# Antibody mutations against a receiver domain

The target is Cyclic-phosphate processing Receiver domain-containing protein.

Target sequence: MINVYLDDIRPCPRGFVAARSAEECLLLLTECEVDILSLDYELGFGQPNGLAVVHGLIAANKYPKRIFVHSSSMLGRANMVRDLRAANPAGVEVHDGPMPPSVLREAAEERRDA

Starting Fv, numbered sequentially along each chain: VH: QVQLQESGPGLVKPSETLSLTCTVSGFSDSTIRYHWVRQAPGKGLEWLGVIWILGRSYYNTPFTSRLTISVDTSKNQFSLKLSSVTAADTAVYYCARRDESAFAHWGQGTLVTVSS VL: EIVLTQSPDFQSVTPKEKVTITCRASQSIYVELHWYQQKPDQSPKLLIKHTSILESGIPSRFSGSGSGTDFTLTINSLEAEDAATYYCQQGFMDPETFGQGTKLEIK

The two are predicted to dock like this:
Amino acid sequence: MINVYLDDIRPCPRGFVAARSAEECLLLLTECEVDILSLDYELGFGQPNGLAVVHGLIAANKYPKRIFVHSSSMLGRANMVRDLRAANPAGVEVHDGPMPPSVLREAAEERRDA
Amino acid sequence: QVQLQESGPGLVKPSETLSLTCTVSGFSDSTIRYHWVRQAPGKGLEWLGVIWILGRSYYNTPFTSRLTISVDTSKNQFSLKLSSVTAADTAVYYCARRDESAFAHWGQGTLVTVSS
Amino acid sequence: EIVLTQSPDFQSVTPKEKVTITCRASQSIYVELHWYQQKPDQSPKLLIKHTSILESGIPSRFSGSGSGTDFTLTINSLEAEDAATYYCQQGFMDPETFGQGTKLEIK
Repeated sequence: MINVYLDDIRPCPRGFVAARSAEECLLLLTECEVDILSLDYELGFGQPNGLAVVHGLIAANKYPKRIFVHSSSMLGRANMVRDLRAANPAGVEVHDGPMPPSVLREAAEERRDA
Repeated sequence: QVQLQESGPGLVKPSETLSLTCTVSGFSDSTIRYHWVRQAPGKGLEWLGVIWILGRSYYNTPFTSRLTISVDTSKNQFSLKLSSVTAADTAVYYCARRDESAFAHWGQGTLVTVSS
Repeated sequence: EIVLTQSPDFQSVTPKEKVTITCRASQSIYVELHWYQQKPDQSPKLLIKHTSILESGIPSRFSGSGSGTDFTLTINSLEAEDAATYYCQQGFMDPETFGQGTKLEIK
């Protein structure tokens, strides 16, 4: 399993694979098993925002185990969380906010090959 | 309170460069996007392009060869240059700030007339 | 490029009537559609963001609905001050685009 951090600007946390676009993030979600996904709403120019990833997950019915939305956009985050919770995927945690320090420490201590 | 104000010449000759500046009441967050939008007399709104405070920009397709948007953080300003203007470039030019994908903050607009 | 098509282009309206303006996107933009009001010689004013969320200070007679490609701005019980041009705008992806506008006039 891998952990994915979708953000076009911020440094990727230790233990995460960076996705810098919605398209790149959806590719990782399709090709890999993902434990933690942390999503931003606003992404780089010339591409759709993070809501595209949320709807891509819903359409594929394939989810990471835990989803965090770390965007500072209040309405963007609310819309992403609302749509994920309305889909109500079994066994998937949906968190309205950034990863807490304990989750960041857990991810930083993980081995990719373990 | 965010305030934006456009400034620049109101008259530009055909084939010359239209140059405008937007003064912002302090740049706050490097993730905030600043935009130029124009409106020809009696016509609709036309999005021109966007810049992030760190200098990356993206232009609407018809303008990619003529438009430059730049930022000067020391002056709290971002600028528009549109080269090779014609009468079709006569418009009110607005600067705007995007909050949560919507334009909640606009300047008052400045009319630029392209006339020989 | 995402094209937004408004309907109608122009509508002559009677006060206190319900007015409906539509915006159709050329592809799904989910809920990423915003509405603006513009009066003569003024800057556009944000009315509704993310399809249905009223901006602070906007009267409750304004409402928005839709998702995907089909969106509606509704004015319940039109007032004379609502005579203006209305634009939809998508912020889902660049280039950001506006509808062509809908002008409302009082009969």

All structures and binding outcomes here are computed predictions, not measurements from an assay.

## VL His50→Leu

Q: Is this mutant predicted to bind more strongly than the starting design, or more weakly?

A: Far more weakly. VL His50 rests against target Leu75 and hydrogen-bonds to Asn79. With leucine, no reliable complex emerges. Its side chain cannot make that hydrogen bond, which may explain the loss. The start remains our working design.

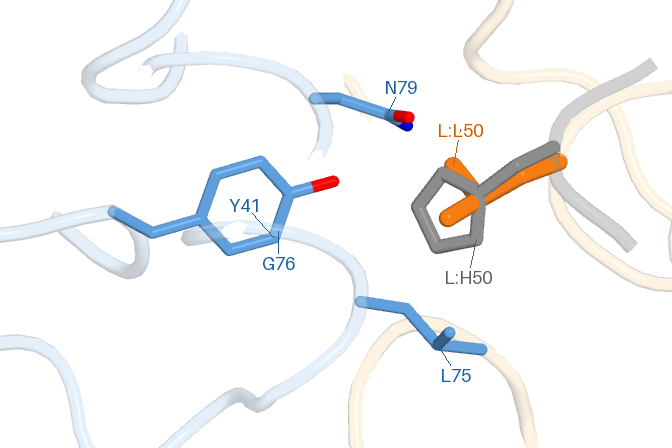
VL His50→Leu, with the old side chain gray, the new one orange, and target Tyr41, Leu75, Gly76 and Asn79 blue. Dashes in these pictures mark polar contacts in a single prediction; the text goes by what most predictions agree on, which may be fewer bonds.

## VL Val31→Asn

Q: Is this mutant worth pursuing?

A: No, predicted binding is worse. VL Val31 only grazes target Leu51, Asn79 and Arg82, and the mutant's placement is uncertain, so the contacts leave the loss unexplained.

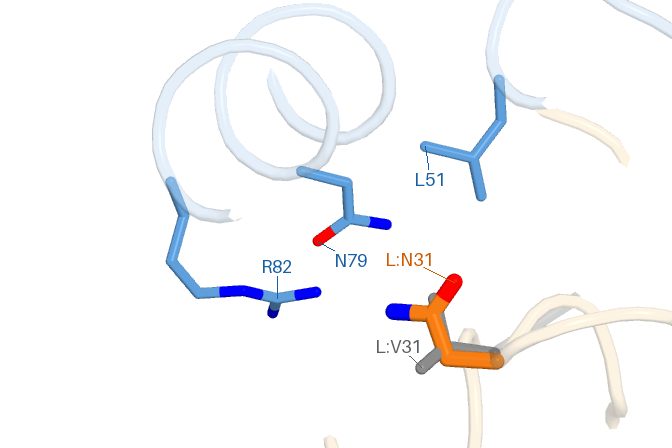
VL Val31→Asn beside target Leu51, Asn79 and Arg82.

## VH Tyr58→Gly

Q: What is your verdict: a help, a hindrance, or neither?

A: A predicted help, and it joins the working design. VH Tyr58 lies against target Phe45 and Gly46, whereas glycine hardly reaches Phe45. VH Trp47 now meets Phe45, suggesting that removing the ring lets this target loop settle differently. VH Glu100 gains a hydrogen bond to the target's Gly76 backbone, while VL Asp94 loses one to Gly46.

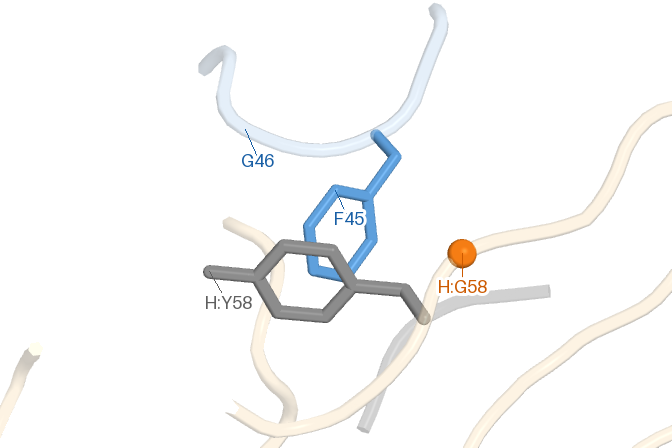
VH Tyr58→Gly beside target Phe45 and Gly46.

## VL Glu32→Val

Q: Should we expect tighter or looser binding than the working design's?

A: Much looser. VL Glu32 hydrogen-bonds to target Tyr41 and Asn49 and presses against Tyr41 and Leu51. The mutant cannot be placed confidently, probably because short, nonpolar valine supplies neither the reach nor the hydrogen bonds.

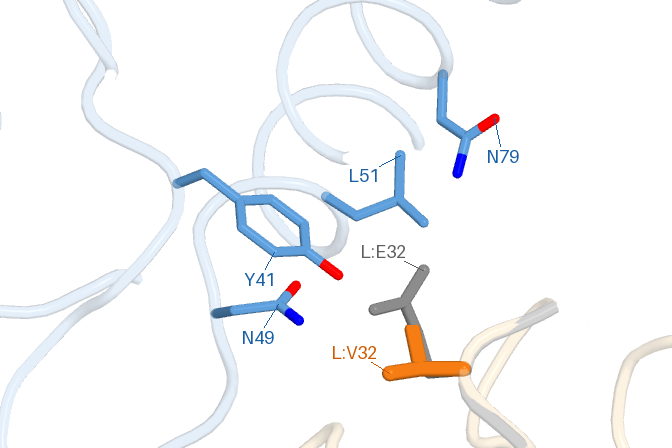
VL Glu32→Val with target Tyr41, Asn49, Leu51 and Asn79.

## VH Glu100→Asn

Q: Which label fits: beneficial, detrimental, or neutral?

A: Neutral in the prediction, so it is not adopted. VH Glu100 lies along target Ser73, Met74 and Leu75, hydrogen-bonding to Ser73 and the backbone of Met74, Leu75 and Gly76. Asparagine still touches Ser73 and Leu75 and keeps the Met74 and Leu75 backbone bonds, apparently enough to match glutamate without a charge.

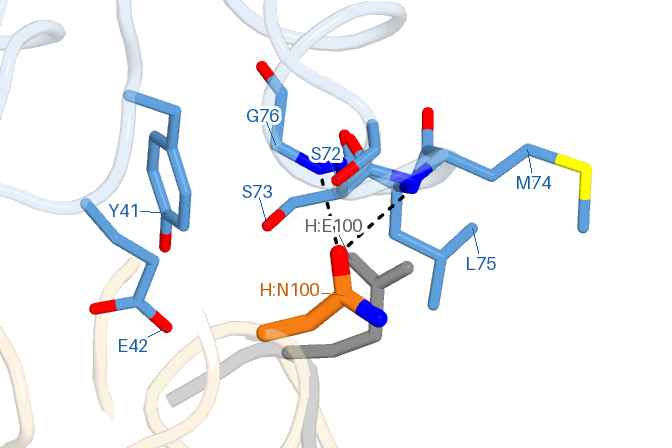
VH Glu100→Asn with target Ser73, Met74, Leu75 and Gly76.

## VH Arg33→Gln

Q: Good or bad for predicted binding?

A: Very bad. VH Arg33 forms a salt bridge with target Glu42 and a hydrogen bond to the Leu43 backbone. Glutamine yields no dependable bound structure. It can still donate hydrogen bonds, so the missing charge or shorter reach is the likely cause.

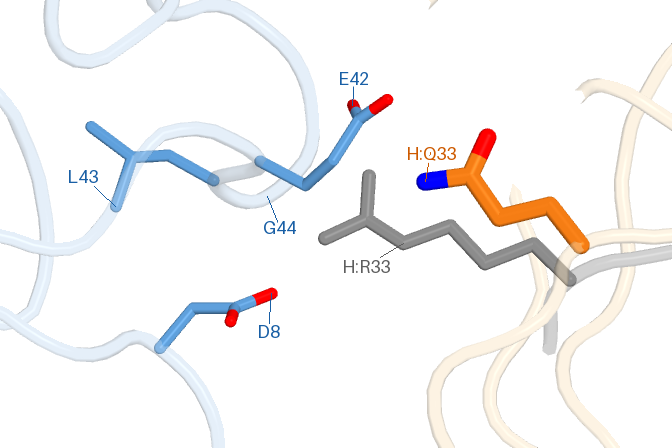
VH Arg33→Gln with target Asp8, Glu42, Leu43 and Gly44.

## VH Glu100→Asp

Q: Which describes this mutant: a stronger binder than the working design, or a weaker one?

A: A far stronger one, as modelled, and we carry it forward. VH Asp100 gives up glutamate's bond to target Ser73 and its packing against Met74, but keeps the backbone bonds to Met74, Leu75 and Gly76. The VL Gly91 backbone also gains a bond to target Asn49. Met74 begins a helix, where exposed backbone NH groups welcome negative charge, and the shorter acid may sit there with less strain.

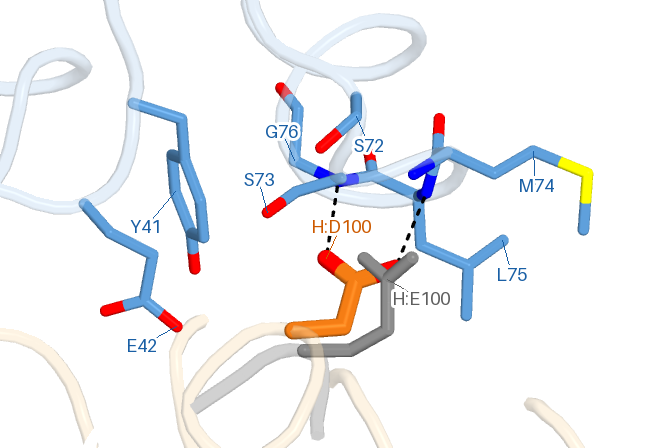
VH Glu100→Asp with target Ser73, Met74, Leu75 and Gly76.

## VL Asp94→Ser

Q: Does this mutant deserve pursuing?

A: Yes, it is predicted to bind better and becomes the working design. Both residues touch target Phase45, but serine adds a backbone-to-backbone hydrogen bond with Gln47. VL Pro95 now meets target Phe45, VL Phe92 reaches Leu51, and VL Glu32 bonds to Asn79. A small, uncharged residue plausibly lets the loop lie closer.

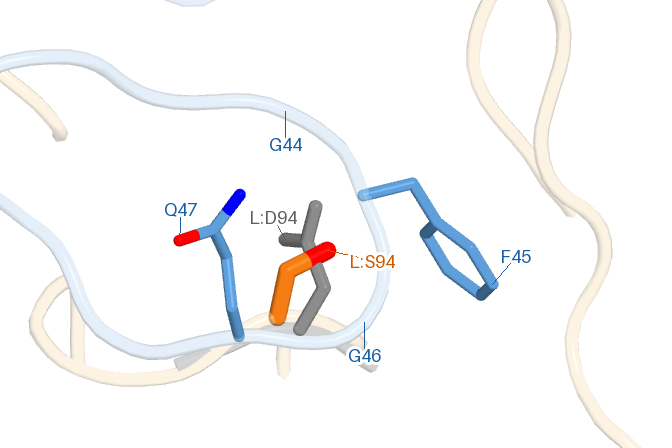
VL Asp94→Ser with target Gly44, Phe45, Gly46 and Gln47.

## VH Leu54→Phe

Q: Would you call this a help, a hindrance, or neither?

A: Neither, by the prediction, so leucine stays. VH Leu54 just brushes target Ile9, and phenylalanine finds no lasting contact. The larger ring seems to have nothing to cover.

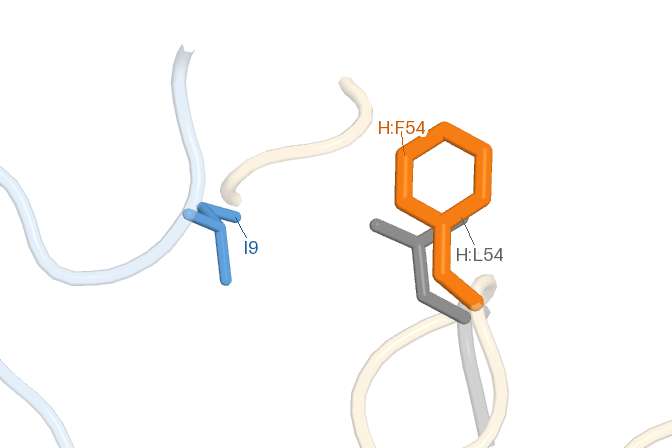
VH Leu54→Phe near target Ile9.

## VL Phe92→Tyr

Q: Tighter or looser than the working design?

A: Neither; computed affinity is about the same, and phenylalanine stays. Both rings sit against target Pro48, Leu51 and Ala52, and both backbones bond to that of Asn49. The added hydroxyl gains no target partner.

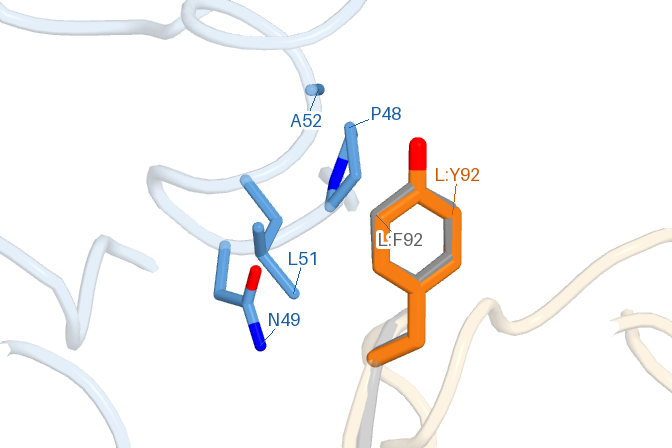
VL Phe92→Tyr with target Pro48, Asn49, Leu51 and Ala52.

## VL Gly91→Phe

Q: Is this mutation beneficial, detrimental, or neutral?

A: Strongly detrimental to predicted binding. The backbone bond to target Asn49 survives, and the new ring meets Tyr41. However, VH Ser101 loses its hydrogen bond and packing with Tyr41, and VH Asp100 loses its bond to target Gly76. Gains elsewhere, including a salt bridge from VH Arg33 to target Glu42, do not compensate. The ring probably crowds out a better partner for Tyr41.

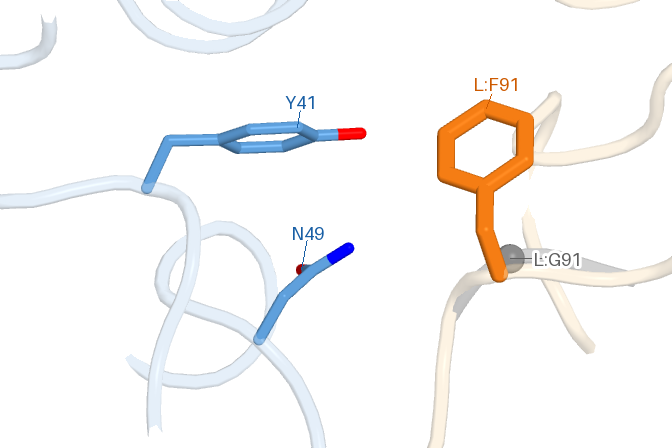
VL Gly91→Phe with target Tyr41 and Asn49.

## VH Tyr59→Leu

Q: Good or bad for modelled binding?

A: Neither, so tyrosine stays. Either side chain only skims target Phe45. VH Arg33 picks up a hydrogen bond to the target's Glu42 backbone, without evident benefit.

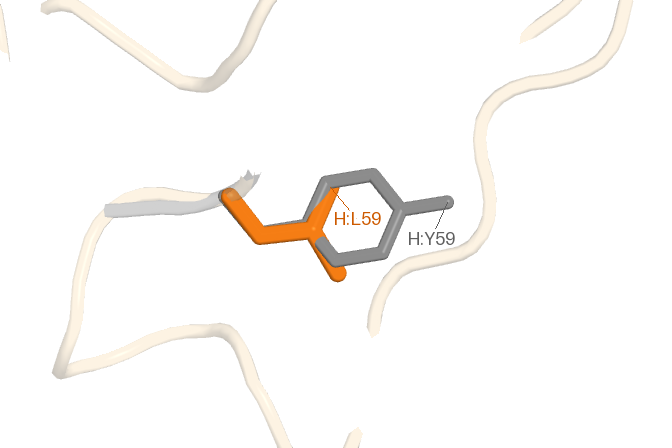
VH Tyr59→Leu, with no target residue close enough to draw.

## VL Met93→His

Q: Is this a stronger binder than the working design, or a weaker one?

A: Neither; it is expected to bind comparably, and we keep methionine. Both residues lean on target Gln47 and Pro48, a surface that seems to accept either chemistry. A new bond from VL Ser94 to the target's Gly46 backbone makes no clear difference.

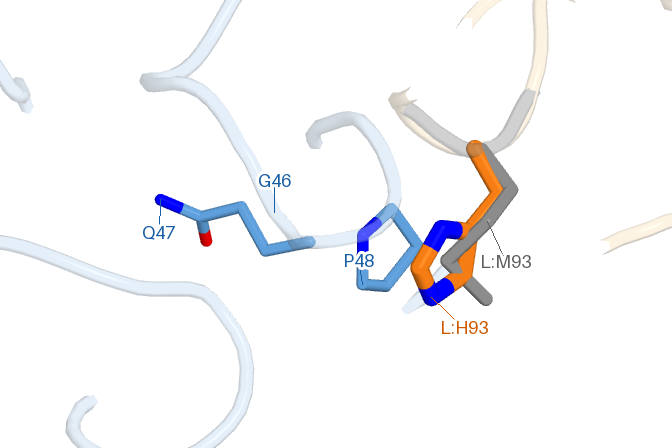
VL Met93→His with target Gly46, Gln47 and Pro48.

## VH Arg33→Lys

Q: Is this one worth taking forward?

A: Not for predicted binding, which is essentially unchanged. In the current working design, VH Arg33 forms its salt bridge with target Asp8, touches Glu42 and bonds to the Leu43 backbone. Lysine loses only the Glu42 contact. Set beside glutamine, this suggests that a long, positive side chain is what matters.

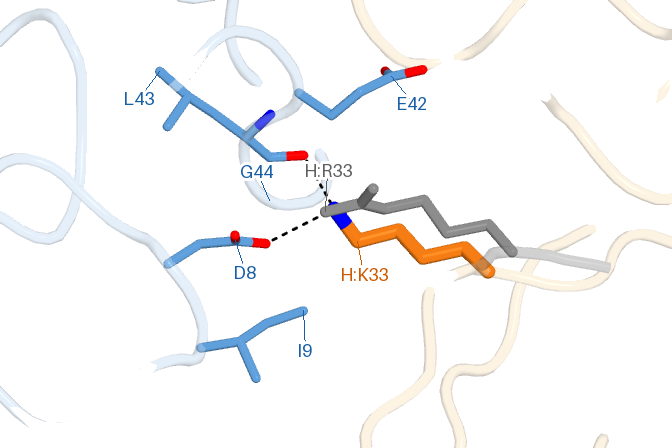
VH Arg33→Lys with target Asp8, Glu42 and Leu43.

## VH Asp100→Met

Q: Your verdict: a help, a hindrance, or neither?

A: A large predicted hindrance, so aspartate stays. VH Asp100 caps the target helix at Met74, Leu75 and Gly76, while the mutant has no convincing bound arrangement. Methionine lacks the side-chain oxygen shared by aspartate, glutamate and asparagine, and presumably cannot hold that backbone.

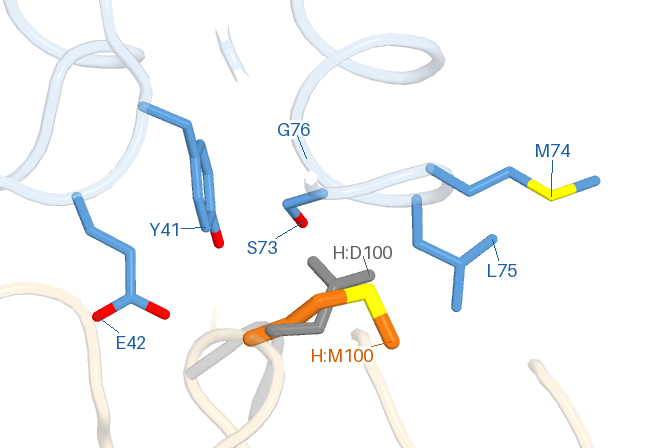
VH Asp100→Met with target Ser73, Met74, Leu75 and Gly76.

## What the target wants from a binder

The best design carries VH Tyr58→Gly/VH Glu100→Asp/VL Asp94→Ser and is predicted to bind far better than the start.

Final sequence: VH: QVQLQESGPGLVKPSETLSLTCTVSGFSDSTIRYHWVRQAPGKGLEWLGVIWILGRSGYNTPFTSRLTISVDTSKNQFSLKLSSVTAADTAVYYCARRDDSAFAHWGQGTLVTVSS VL: EIVLTQSPDFQSVTPKEKVTITCRASQSIYVELHWYQQKPDQSPKLLIKHTSILESGIPSRFSGSGSGTDFTLTINSLEAEDAATYYCQQGFMSPETFGQGTKLEIK

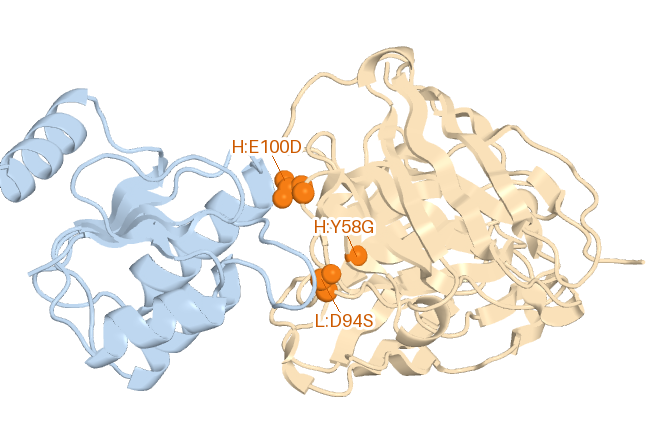
The final complex, with the target pale blue, the binder pale orange and side chains that differ from the start as orange spheres.

The predictions favor well-placed polar anchors. VH position 33 suits arginine or lysine, facing target Asp8 and Glu42. VH position 100 needs a hydrogen-bond acceptor for the target helix beginning at Met74, with aspartate the best tried. VL Glu32 and VL His50 combine packing with hydrogen bonds around target Tyr41, Asn49, Leu75 and Asn79.

They also favor small residues: glycine at VH 58 and serine at VL 94 near target Phe45, and glycine at VL 91 near target Tyr41. Either phenylalanine or tyrosine serves at VL 92, while VH 54, VH 59 and VL 93 tolerate the substitutions tried.

The changes to avoid, on these predictions, are nonpolar replacements for the anchors, loss of charge at VH 33, asparagine at VL 31 and bulk at VL 91, even when that bulk adds a contact.